# Reading a Helical Patch: A Minibinder on a Globin-Sensor Domain

There is one tryptophan in the patch we're looking at today, a broad aromatic side chain on a helix where many of its neighbors are small alanines and threonines. It belongs to a globin-sensor domain-containing protein from Gammaproteobacteria, and our binder is a helical minibinder of 63 residues. Everything I say about binding comes from computed structures and computed outcomes; none of it has been tested at the bench.

Target sequence: MSQINFAALCEHGKSCSGFDAEDEQLLIAEGDQLKPHLVNVTEHFYQELQQIPAAAPFLEGRLEALKATHLAWLETVFTGPYDEVFAARMHKVGEVHVQVKLPVEFMSSGILLIKKHLIPILAQVYAGDVELMGKMMKAVNAVTGFCLIIMQESYQSSLLAQELDKFMAITGISRALFNNLASAYKDNDTAA

Starting binder sequence: MSEKGKELVEEALELFKKEYTGNEDEAYDWFLDYATNLLTTEYDPEELDEFEEEIFEAYEEAQ

Predicted starting complex, target first:
């Protein structure tokens, strides 16, 4: 039961990333051309994460599981459709990352490293068609930005909810204040 | 859940059992991360919420 308007989140994420209908149609049309290369993107991504000292401990005892789930996710990024269900799925991924306490900068780094490794692949696969190569680079930049925006919104809201729960538990007084503020801003208590 | 959903949960269990070496306090959260990531390829989040007990039971039975 979502309290989130995923249609609105999807529209907002597309506006903020510049991910438009031409990009969507192109990725859906070209996704099968990219899929054989995605395993290499996942492998290179984790090779780079292993060299980041703050990230490497999160990989201990789970590297192959993370590679498998990352590849499955990455294939969905190039499958579509890119609708409110897609946005809801991306949001859910962000939620579970907060549960395992993944620092938010590694989610951003993950998207950036994926994009870094996709660029040479696009240059290779589309070397014979410079116009299509350019369009594909634009579309990949847009879809990775779209995913980042949704996952970052998810991470921020999930982390904030956890921190507010901790704050209210510690202070006690903040529960009473929080209830008063919620009543004052949502509607009048006398109207309710 | 569907047969496909049960296959994805079993895949998450295999991935978890193969190499998990973290502490016991975080073990289920990591399994749930794997299972959620796989299941989102087939289900929307409302369906995943409905499966939460089944996912937990599959984990507990494998322990």
């Amino acid at each position: 039961m979502s309290q989130i308007n995923f249609a609105a989140l999807c529209e907002h994420g597309k506006s903020c990333s510049g991910f438009d209908a031409e990009d969507e149609q192109l990725l859906i049309a070209e996704g099968d051309q990219l899929k054989p290369h995605l395993v290499n993107v996942t492998e290179h991504f984790y090779q780079e994460l292993q060299q980041i000292p703050a990230a490497a401990p999160f990989l201990e005892g789970r590297l192959e599981a993370l590679k498998a789930t990352h590849l499955a996710w990455l294939e969905t990024v190039f499958t579509g459709p890119y609708d409110e269900v897609f946005a809801a799925r991306m949001h859910k991924v962000g939620e579970v990352h907060v549960q395992v306490k993944l620092p938010v900068e590694f989610m951003s780094s993950g998207i950036l490293l994926i994009k870094k490794h996709l660029i040479p692949i696009l240059a290779q696969v589309y070397a014979g068609d410079v116009e299509l190569m350019g369009k594909m680079m634009k579309a990949v930049n847009a879809v990775t930005g779209f995913c980042l925006i949704i996952m970052q919104e998810s991470y921020q809201s999930s982390l904030l909810a956890q921190e507010l729960d901790k704050f209210m538990a510690i202070t006690g007084i903040s529960r009473a204040l929080f209830n008063n503020l919620a009543s004052a801003y949502k509607d009048n208590d006398t109207a309710a | 859940m569907s047969e496909k959903g049960k296959e994805l949960v079993e895949e998450a269990l295999e991935l978890f059992k193969k190499e998990y070496t973290g502490n016991e306090d975080e073990a289920y959260d990591w399994f749930l991360d794997y299972a959620t990531n796989l299941l989102t390829t087939e289900y929307d989040p409302e369906e995943l919420d409905e499966f939460e007990e089944e996912i937990f039971e599959a984990y507990e039975e494998a322990q």

That tryptophan is the target's Trp73. Around it lie Ala65, Ala68, Thr69 and Ala72. To one side the target turns basic, with Arg89 and Lys92, and beyond them come Val96, His97 and Val100. A loop carrying Gly61 and Arg62 closes the far edge.

The starting binder meets this surface mostly through its second helix. From helix 1, Leu15 rests on Ala65 and Ala68. In the loop that follows, the side chain of Glu19 hydrogen-bonds to the target's backbone at Leu63, Glu64 and Ala65. On helix 3, Asp49 forms a salt bridge with Lys92. This is our first template.

## 1. K4R and P45A

The first variant carries K4R in helix 1 and P45A in helix 3. Grafting both onto the template improves its predicted grip on the target, so the variant becomes the new template. Residue 4 has no steady target contact before or after. Pro45 touches Ala88, Arg89 and Lys92, while Ala45 keeps only Ala88, and nearby backbone hydrogen bonds to Arg89 from Thr40 and Tyr43 disappear. Fewer contacts with a better result: the interface doesn't explain this one.

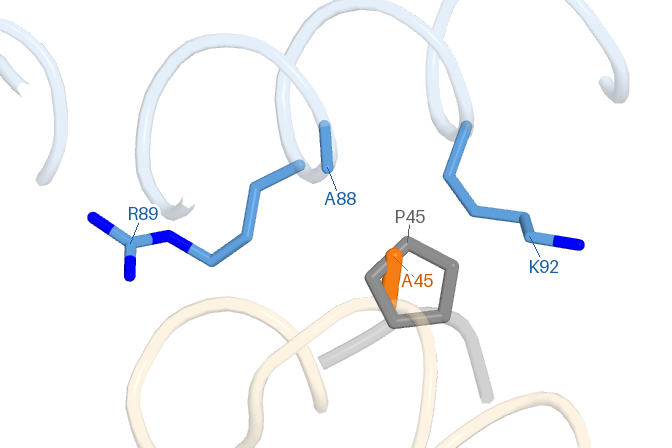
P45A on the binder, with the old side chain in gray, the new one in orange, and target residues Ala88, Arg89 and Lys92 in blue. In every panel, a dashed line is a polar contact in that particular model; some don't hold up in repeat predictions, and the text doesn't count them.

## 2. D33E and L38F

Next come two mutations in helix 2, D33E and L38F. With them applied, binding to the target is presumably much reduced, and the template stays. In the template, Asp33 lies against Val96 and hydrogen-bonds to His97, while Leu38 covers Thr69. The variant yields no binding arrangement the model trusts. Glutamate keeps the charge and phenylalanine stays nonpolar, so the contacts alone don't account for so large a drop.

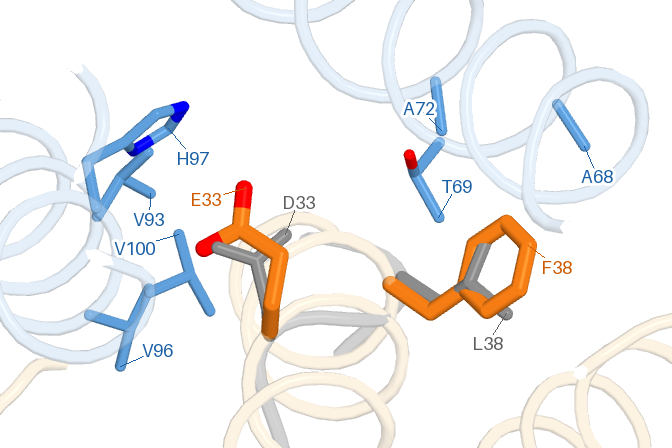
D33E and L38F on the binder, near target residues Thr69, Val96 and His97.

## 3. L15V, E19A and Y43M

This variant combines L15V in helix 1 with E19A and Y43M in loops. Should all three be made, predicted recognition of the target will deteriorate badly; the template is kept. Leu15 sits on Ala65 and Ala68, Glu19 holds the backbone from Leu63 to Ala65, and Tyr43 only grazes Arg89. The model no longer finds a convincing placement. A likely contributor is alanine at 19, which has no polar group to replace glutamate's side-chain hydrogen bonds, though the three changes can't be separated.

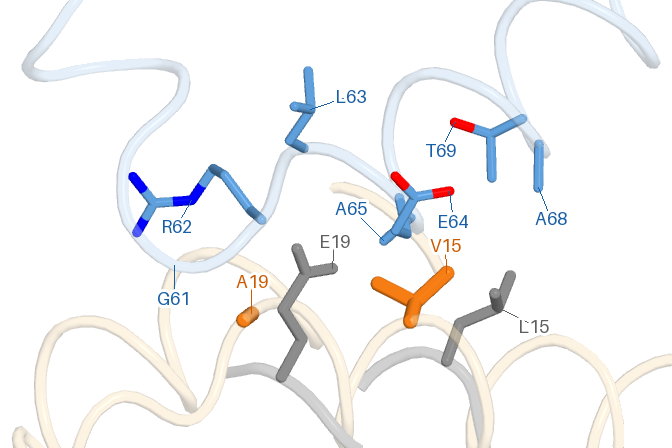
L15V and E19A laid onto the earlier design's pose, near target residues Gly61, Arg62, Leu63, Glu64, Ala65 and Ala68.

## 4. E19M and D49E

Here the loop mutation E19M joins D49E in helix 3. Grafting the pair onto the template greatly loosens its predicted grip on the target, so it is not carried forward. Glu19 is the side chain bonded to the target's backbone, and Asp49 is the salt-bridge partner of Lys92. Again no reliable pose emerges. Methionine is about as long as glutamate but lacks its charged, hydrogen-bonding end, which may be part of the trouble. Glutamate at 49 preserves the negative charge, so its share is unclear.

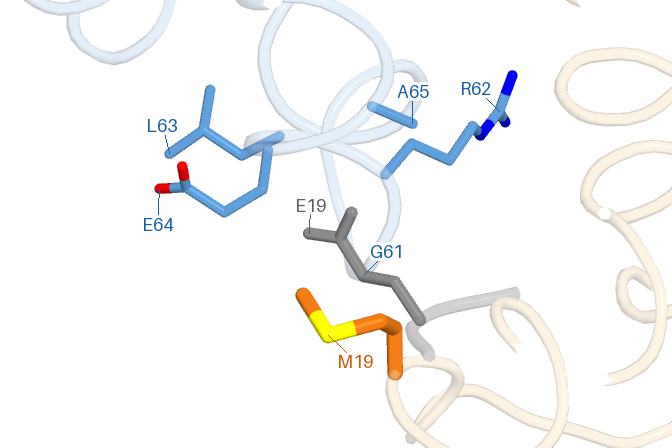
E19M on the binder, near target residues Gly61, Arg62, Leu63, Glu64 and Ala65.

## 5. Y34V, T36F and A45Y

Three mutations now: Y34V and T36F in helix 2, and A45Y in helix 3. With these applied, binding to the target is presumably far weaker, and the template remains. Tyr34 covers Ala65 and Thr69, Thr36 lies on Lys92 and Val96, and Ala45 meets Ala88. None of these contacts can be traced in the variant, because the model commits to no pose. One possible reason is bulk, since both phenylalanine and tyrosine are much larger than the residues they replace.

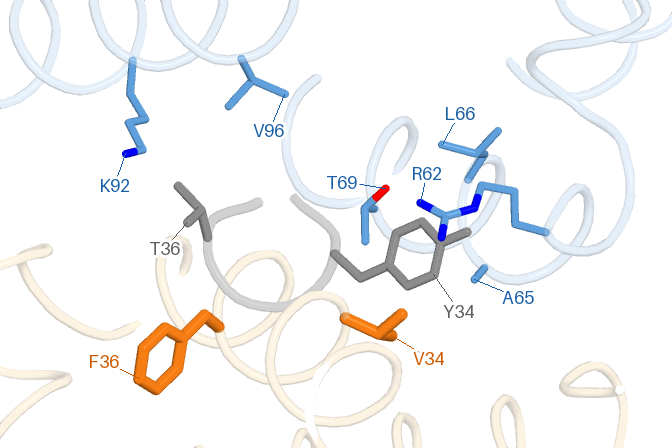
Y34V and T36F on the binder, near target residues Ala65, Thr69, Lys92 and Val96.

## 6. L15I, Y43W and D49N

This variant brings L15I in helix 1, Y43W in a loop and D49N in helix 3. Should they be made together, predicted recognition of the target will collapse, and the template stands. Leu15 and its two alanines, the light touch of Tyr43 on Arg89, and the salt bridge from Asp49 to Lys92 all lose a dependable model. Asparagine is neutral, so it can't keep that salt bridge; this plausibly contributes, but the other two changes may matter as well.

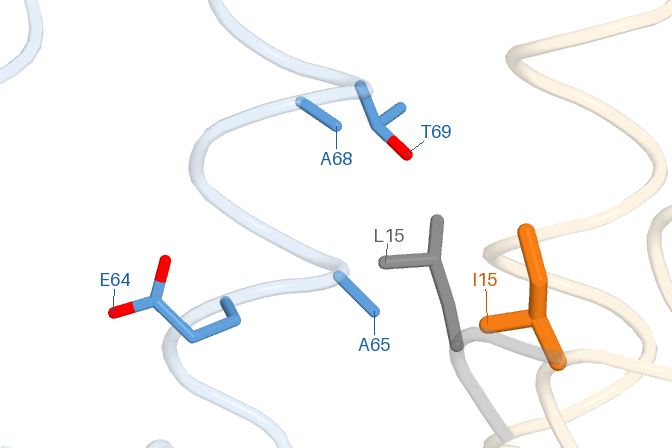
L15I on the binder, near target residues Ala65 and Ala68.

## 7. T36V and D44T

Now T36V in helix 2 and D44T in the loop after it. Grafting both onto the template improves its predicted grip on the target, and we carry the variant forward. The contacts barely move: residue 36 still lies on Lys92 and Val96, and residue 44 still meets Val85. What changes is polarity. Each new side chain is less polar than the old one and faces a valine, which may be why the pair helps. Neither mutation is tested alone.

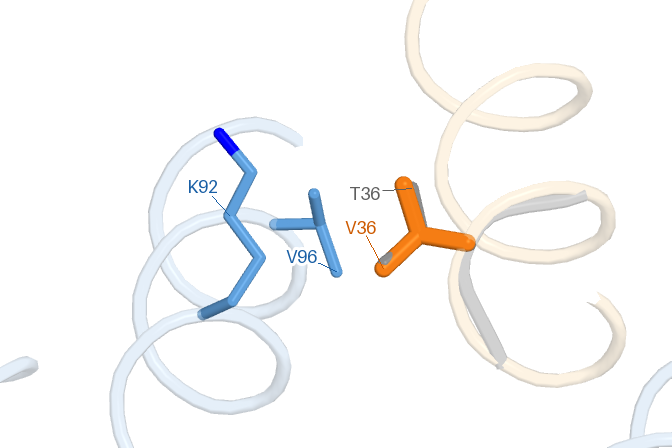
T36V on the binder, near target residues Lys92 and Val96.

## 8. A45E and L48N

Both mutations here, A45E and L48N, fall in helix 3. With them applied, binding to the target is presumably much poorer, so the template doesn't change. Ala45 sits on Ala88, and Leu48 makes only marginal contact with Lys92. The variant has no trustworthy pose. An added negative charge close to Arg89 and Lys92 might look attractive on paper, so the contacts offer no ready explanation for the loss.

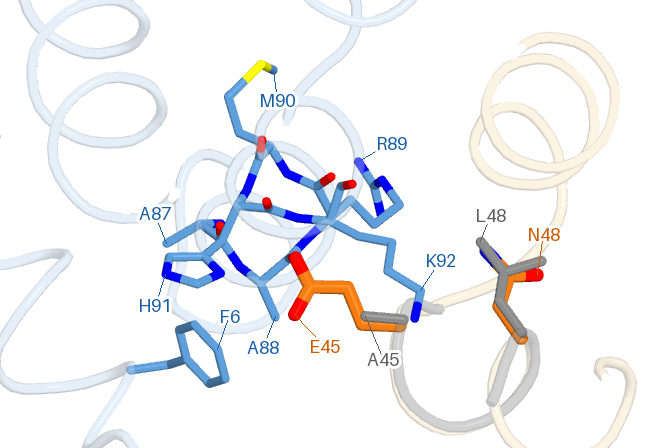
A45E and L48N laid onto the earlier design's pose, near target residues Ala88, Arg89 and Lys92.

## 9. L15W and D49W

Two tryptophans arrive at once, L15W in helix 1 and D49W in helix 3. Should both be made, predicted recognition of the target will deteriorate sharply; we stay with the template. Leu15 rests on Ala65 and Ala68, and Asp49 pairs with Lys92. Neither interaction survives in a pose the model believes. Tryptophan at 49 has no negative charge to offer Lys92, a probable handicap, while the large ring at 15 may add its own.

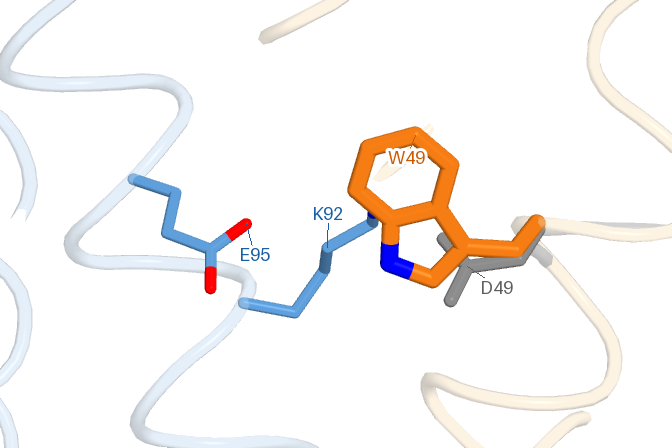
D49W laid onto the earlier design's pose, near target residues Lys92 and Glu95.

## 10. D33Y, N37M and T40I

This variant makes three changes along helix 2: D33Y, N37M and T40I. Grafting them onto the template improves its predicted grip on the target, and the variant becomes the new template. Asp33 touches Val96 and hydrogen-bonds to His97; Tyr33 spreads over Leu66, Val96, His97 and Val100. Asn37 reaches only Thr69, whereas Met37 also meets Trp73 and Val93. Ile40 stays on Arg89 and gains a backbone hydrogen bond to it. Larger, less polar side chains covering a largely nonpolar patch are the likely reason, with credit shared among the three.

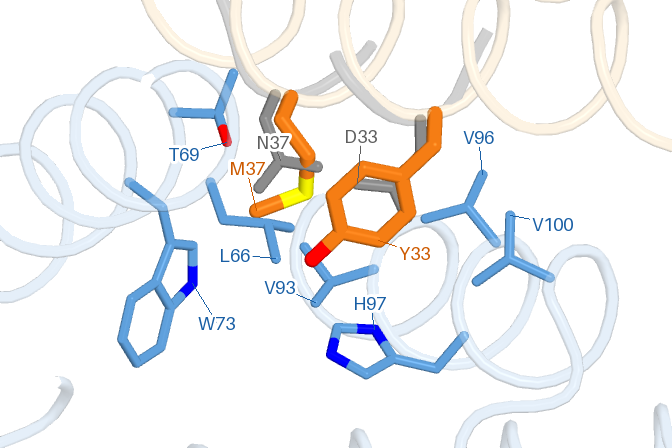
D33Y and N37M on the binder, near target residues Leu66, Thr69, Trp73, Val93, Val96, His97 and Val100.

## 11. D29Y, Y33L and V36K

Helix 2 changes again, with D29Y, Y33L and V36K. With all three applied, binding to the target is presumably cut severely, and the template holds. Asp29 makes a backbone hydrogen bond to Gln99, Tyr33 covers the patch from Leu66 to Val100, and Val36 lies on Lys92 and Val96. The model can't settle on a pose. Lysine at 36 sets a positive charge near the target's own Lys92, and that repulsion may contribute.

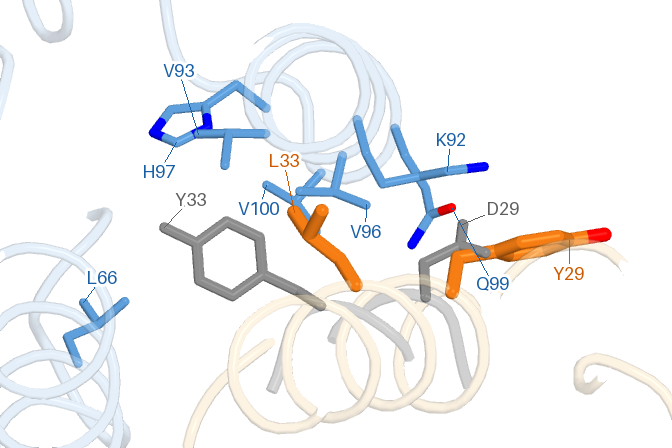
D29Y and Y33L laid onto the earlier design's pose, near target residues Leu66, Val96, His97, Gln99 and Val100.

## 12. L32Y, A58I and Y59F

Next is L32Y in helix 2, together with A58I and Y59F in helix 3. Should these be made, predicted recognition of the target will improve, so this variant is our template from here. Leu32 touches Gln99; Tyr32 keeps that contact and adds Val96. Residues 58 and 59 have no steady target contact either way. The wider reach of tyrosine is a reasonable explanation, but the helix 3 changes could act indirectly.

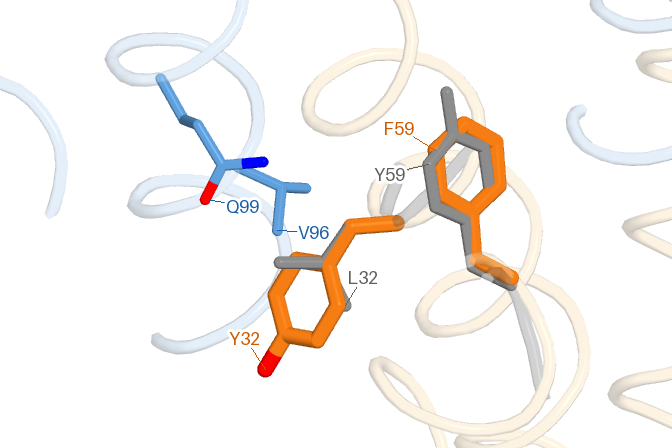
L32Y and Y59F on the binder, near target residues Val96 and Gln99.

## 13. L15I and D29S

Here L15I in helix 1 is paired with D29S in helix 2. Grafting both onto the template loosens its predicted grip on the target, and they are left behind. Ile15 keeps Ala65 but loses Ala68. Ser29 loses the backbone hydrogen bond to Gln99 and merely skims Gln99 and Val100, while Glu19 picks up Leu63. The reduced contact at both positions fits the result, without telling us which matters more.

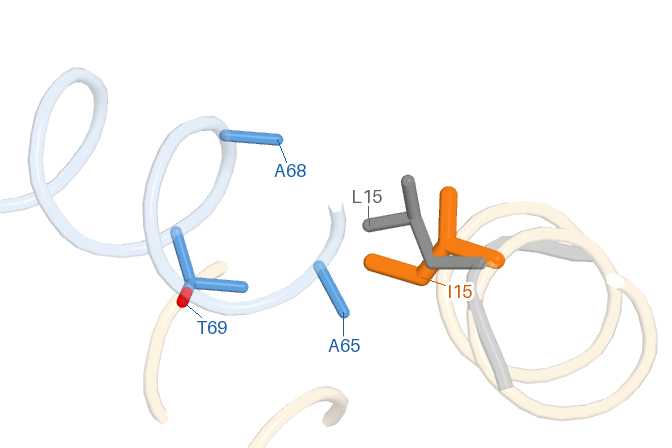
L15I on the binder, near target residues Ala65 and Ala68.

## 14. K17L and E42A

This variant has K17L in helix 1 and E42A in helix 2. With the two applied, binding to the target is presumably maintained at about the same level, and the template is retained. Residue 17 makes no steady target contact as lysine or leucine. Residue 42 is at the fringe, just brushing Arg89 both before and after. With so little contact to alter, a flat result is unsurprising.

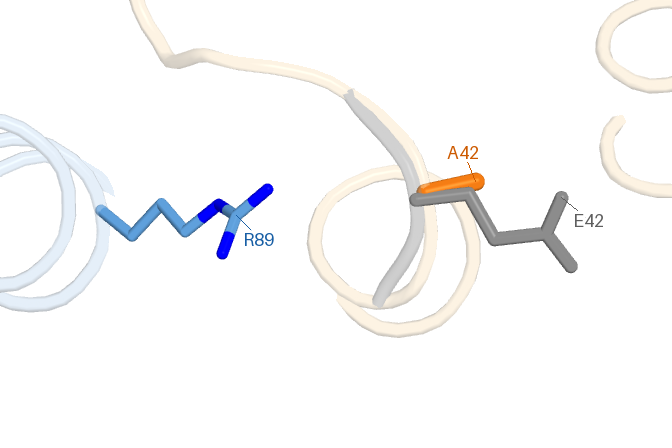
E42A on the binder, near target residue Arg89.

## 15. D29P and L38F

Finally, D29P and L38F, both in helix 2. Should they be made, predicted recognition of the target will continue nearly unaltered, and the template stays in place. Pro29 gives up the backbone hydrogen bond to Gln99 and only grazes Gln99 and Val100. Phe38 extends from Thr69 to Ala68 and Ala72, while Leu15 lets go of Ala68. Gains and losses may simply offset each other.

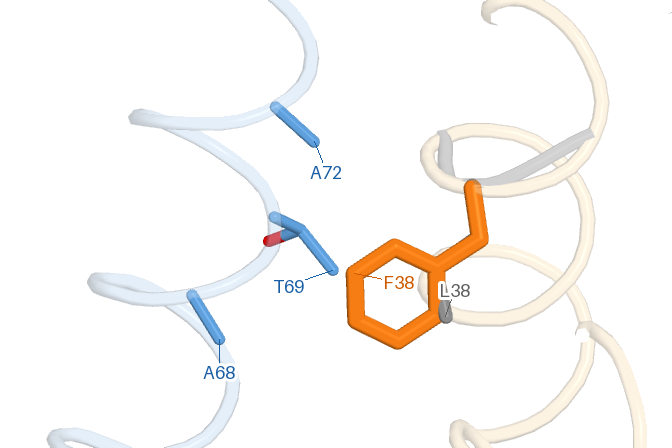
L38F on the binder, near target residues Ala68, Thr69 and Ala72.

## The design we end with

The best design is the variant with L32Y, A58I and Y59F, built on the earlier mutations we carried forward. It is predicted to bind far better than the starting binder, and its modelled interface is confident.

Final binder sequence: MSERGKELVEEALELFKKEYTGNEDEAYDWFYYYAVMLLITEYTAEELDEFEEEIFEIFEEAQ

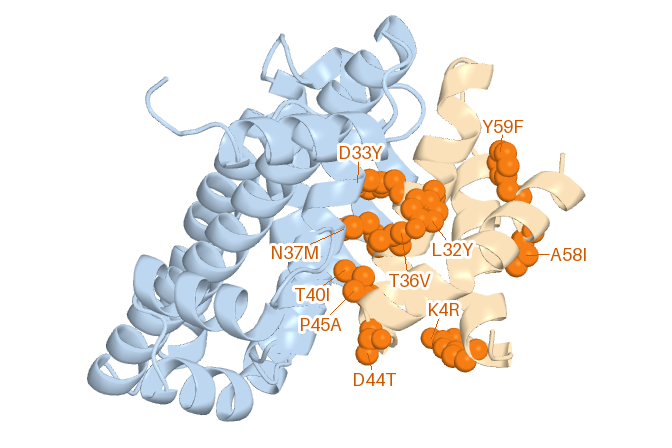
The whole final complex, with the target in pale blue, the binder in pale orange, and side chains that differ from the start as orange spheres.

## What this target wants from a binder

The predictions favor a second helix that is broad and mostly nonpolar. Tyrosines at 32 and 33 cover Val96 and its neighbors, and methionine at 37 reaches Trp73. At 36, valine suits the spot beside Val96 and Lys92; the variants with phenylalanine or lysine there fare far worse, though always in company.

Around that helix, the predictions favor keeping three anchors. Leucine at 15 sits on Ala65 and Ala68, and every variant replacing it does worse. Glutamate at 19 holds the target's backbone, and neither alanine nor methionine appears to stand in for it. Aspartate at 49 pairs with Lys92, and all its replacements come in losing variants, even glutamate, so charge alone may not be enough. None of these positions is tested in isolation.

At 45, small alanine against Ala88 looks safer than tyrosine or glutamate. Position 38 depends on its surroundings: phenylalanine appears in one failed variant and later in a neutral one. Position 29 is similar, since proline is tolerated beside L38F even without the backbone bond to Gln99.

So the things to avoid are a positive charge facing Lys92, the loss of polar anchors at the edges, and bulk where the binder meets Ala88. Spend mutations on widening nonpolar cover over the valines and Trp73, and expect little from positions that hardly touch the target.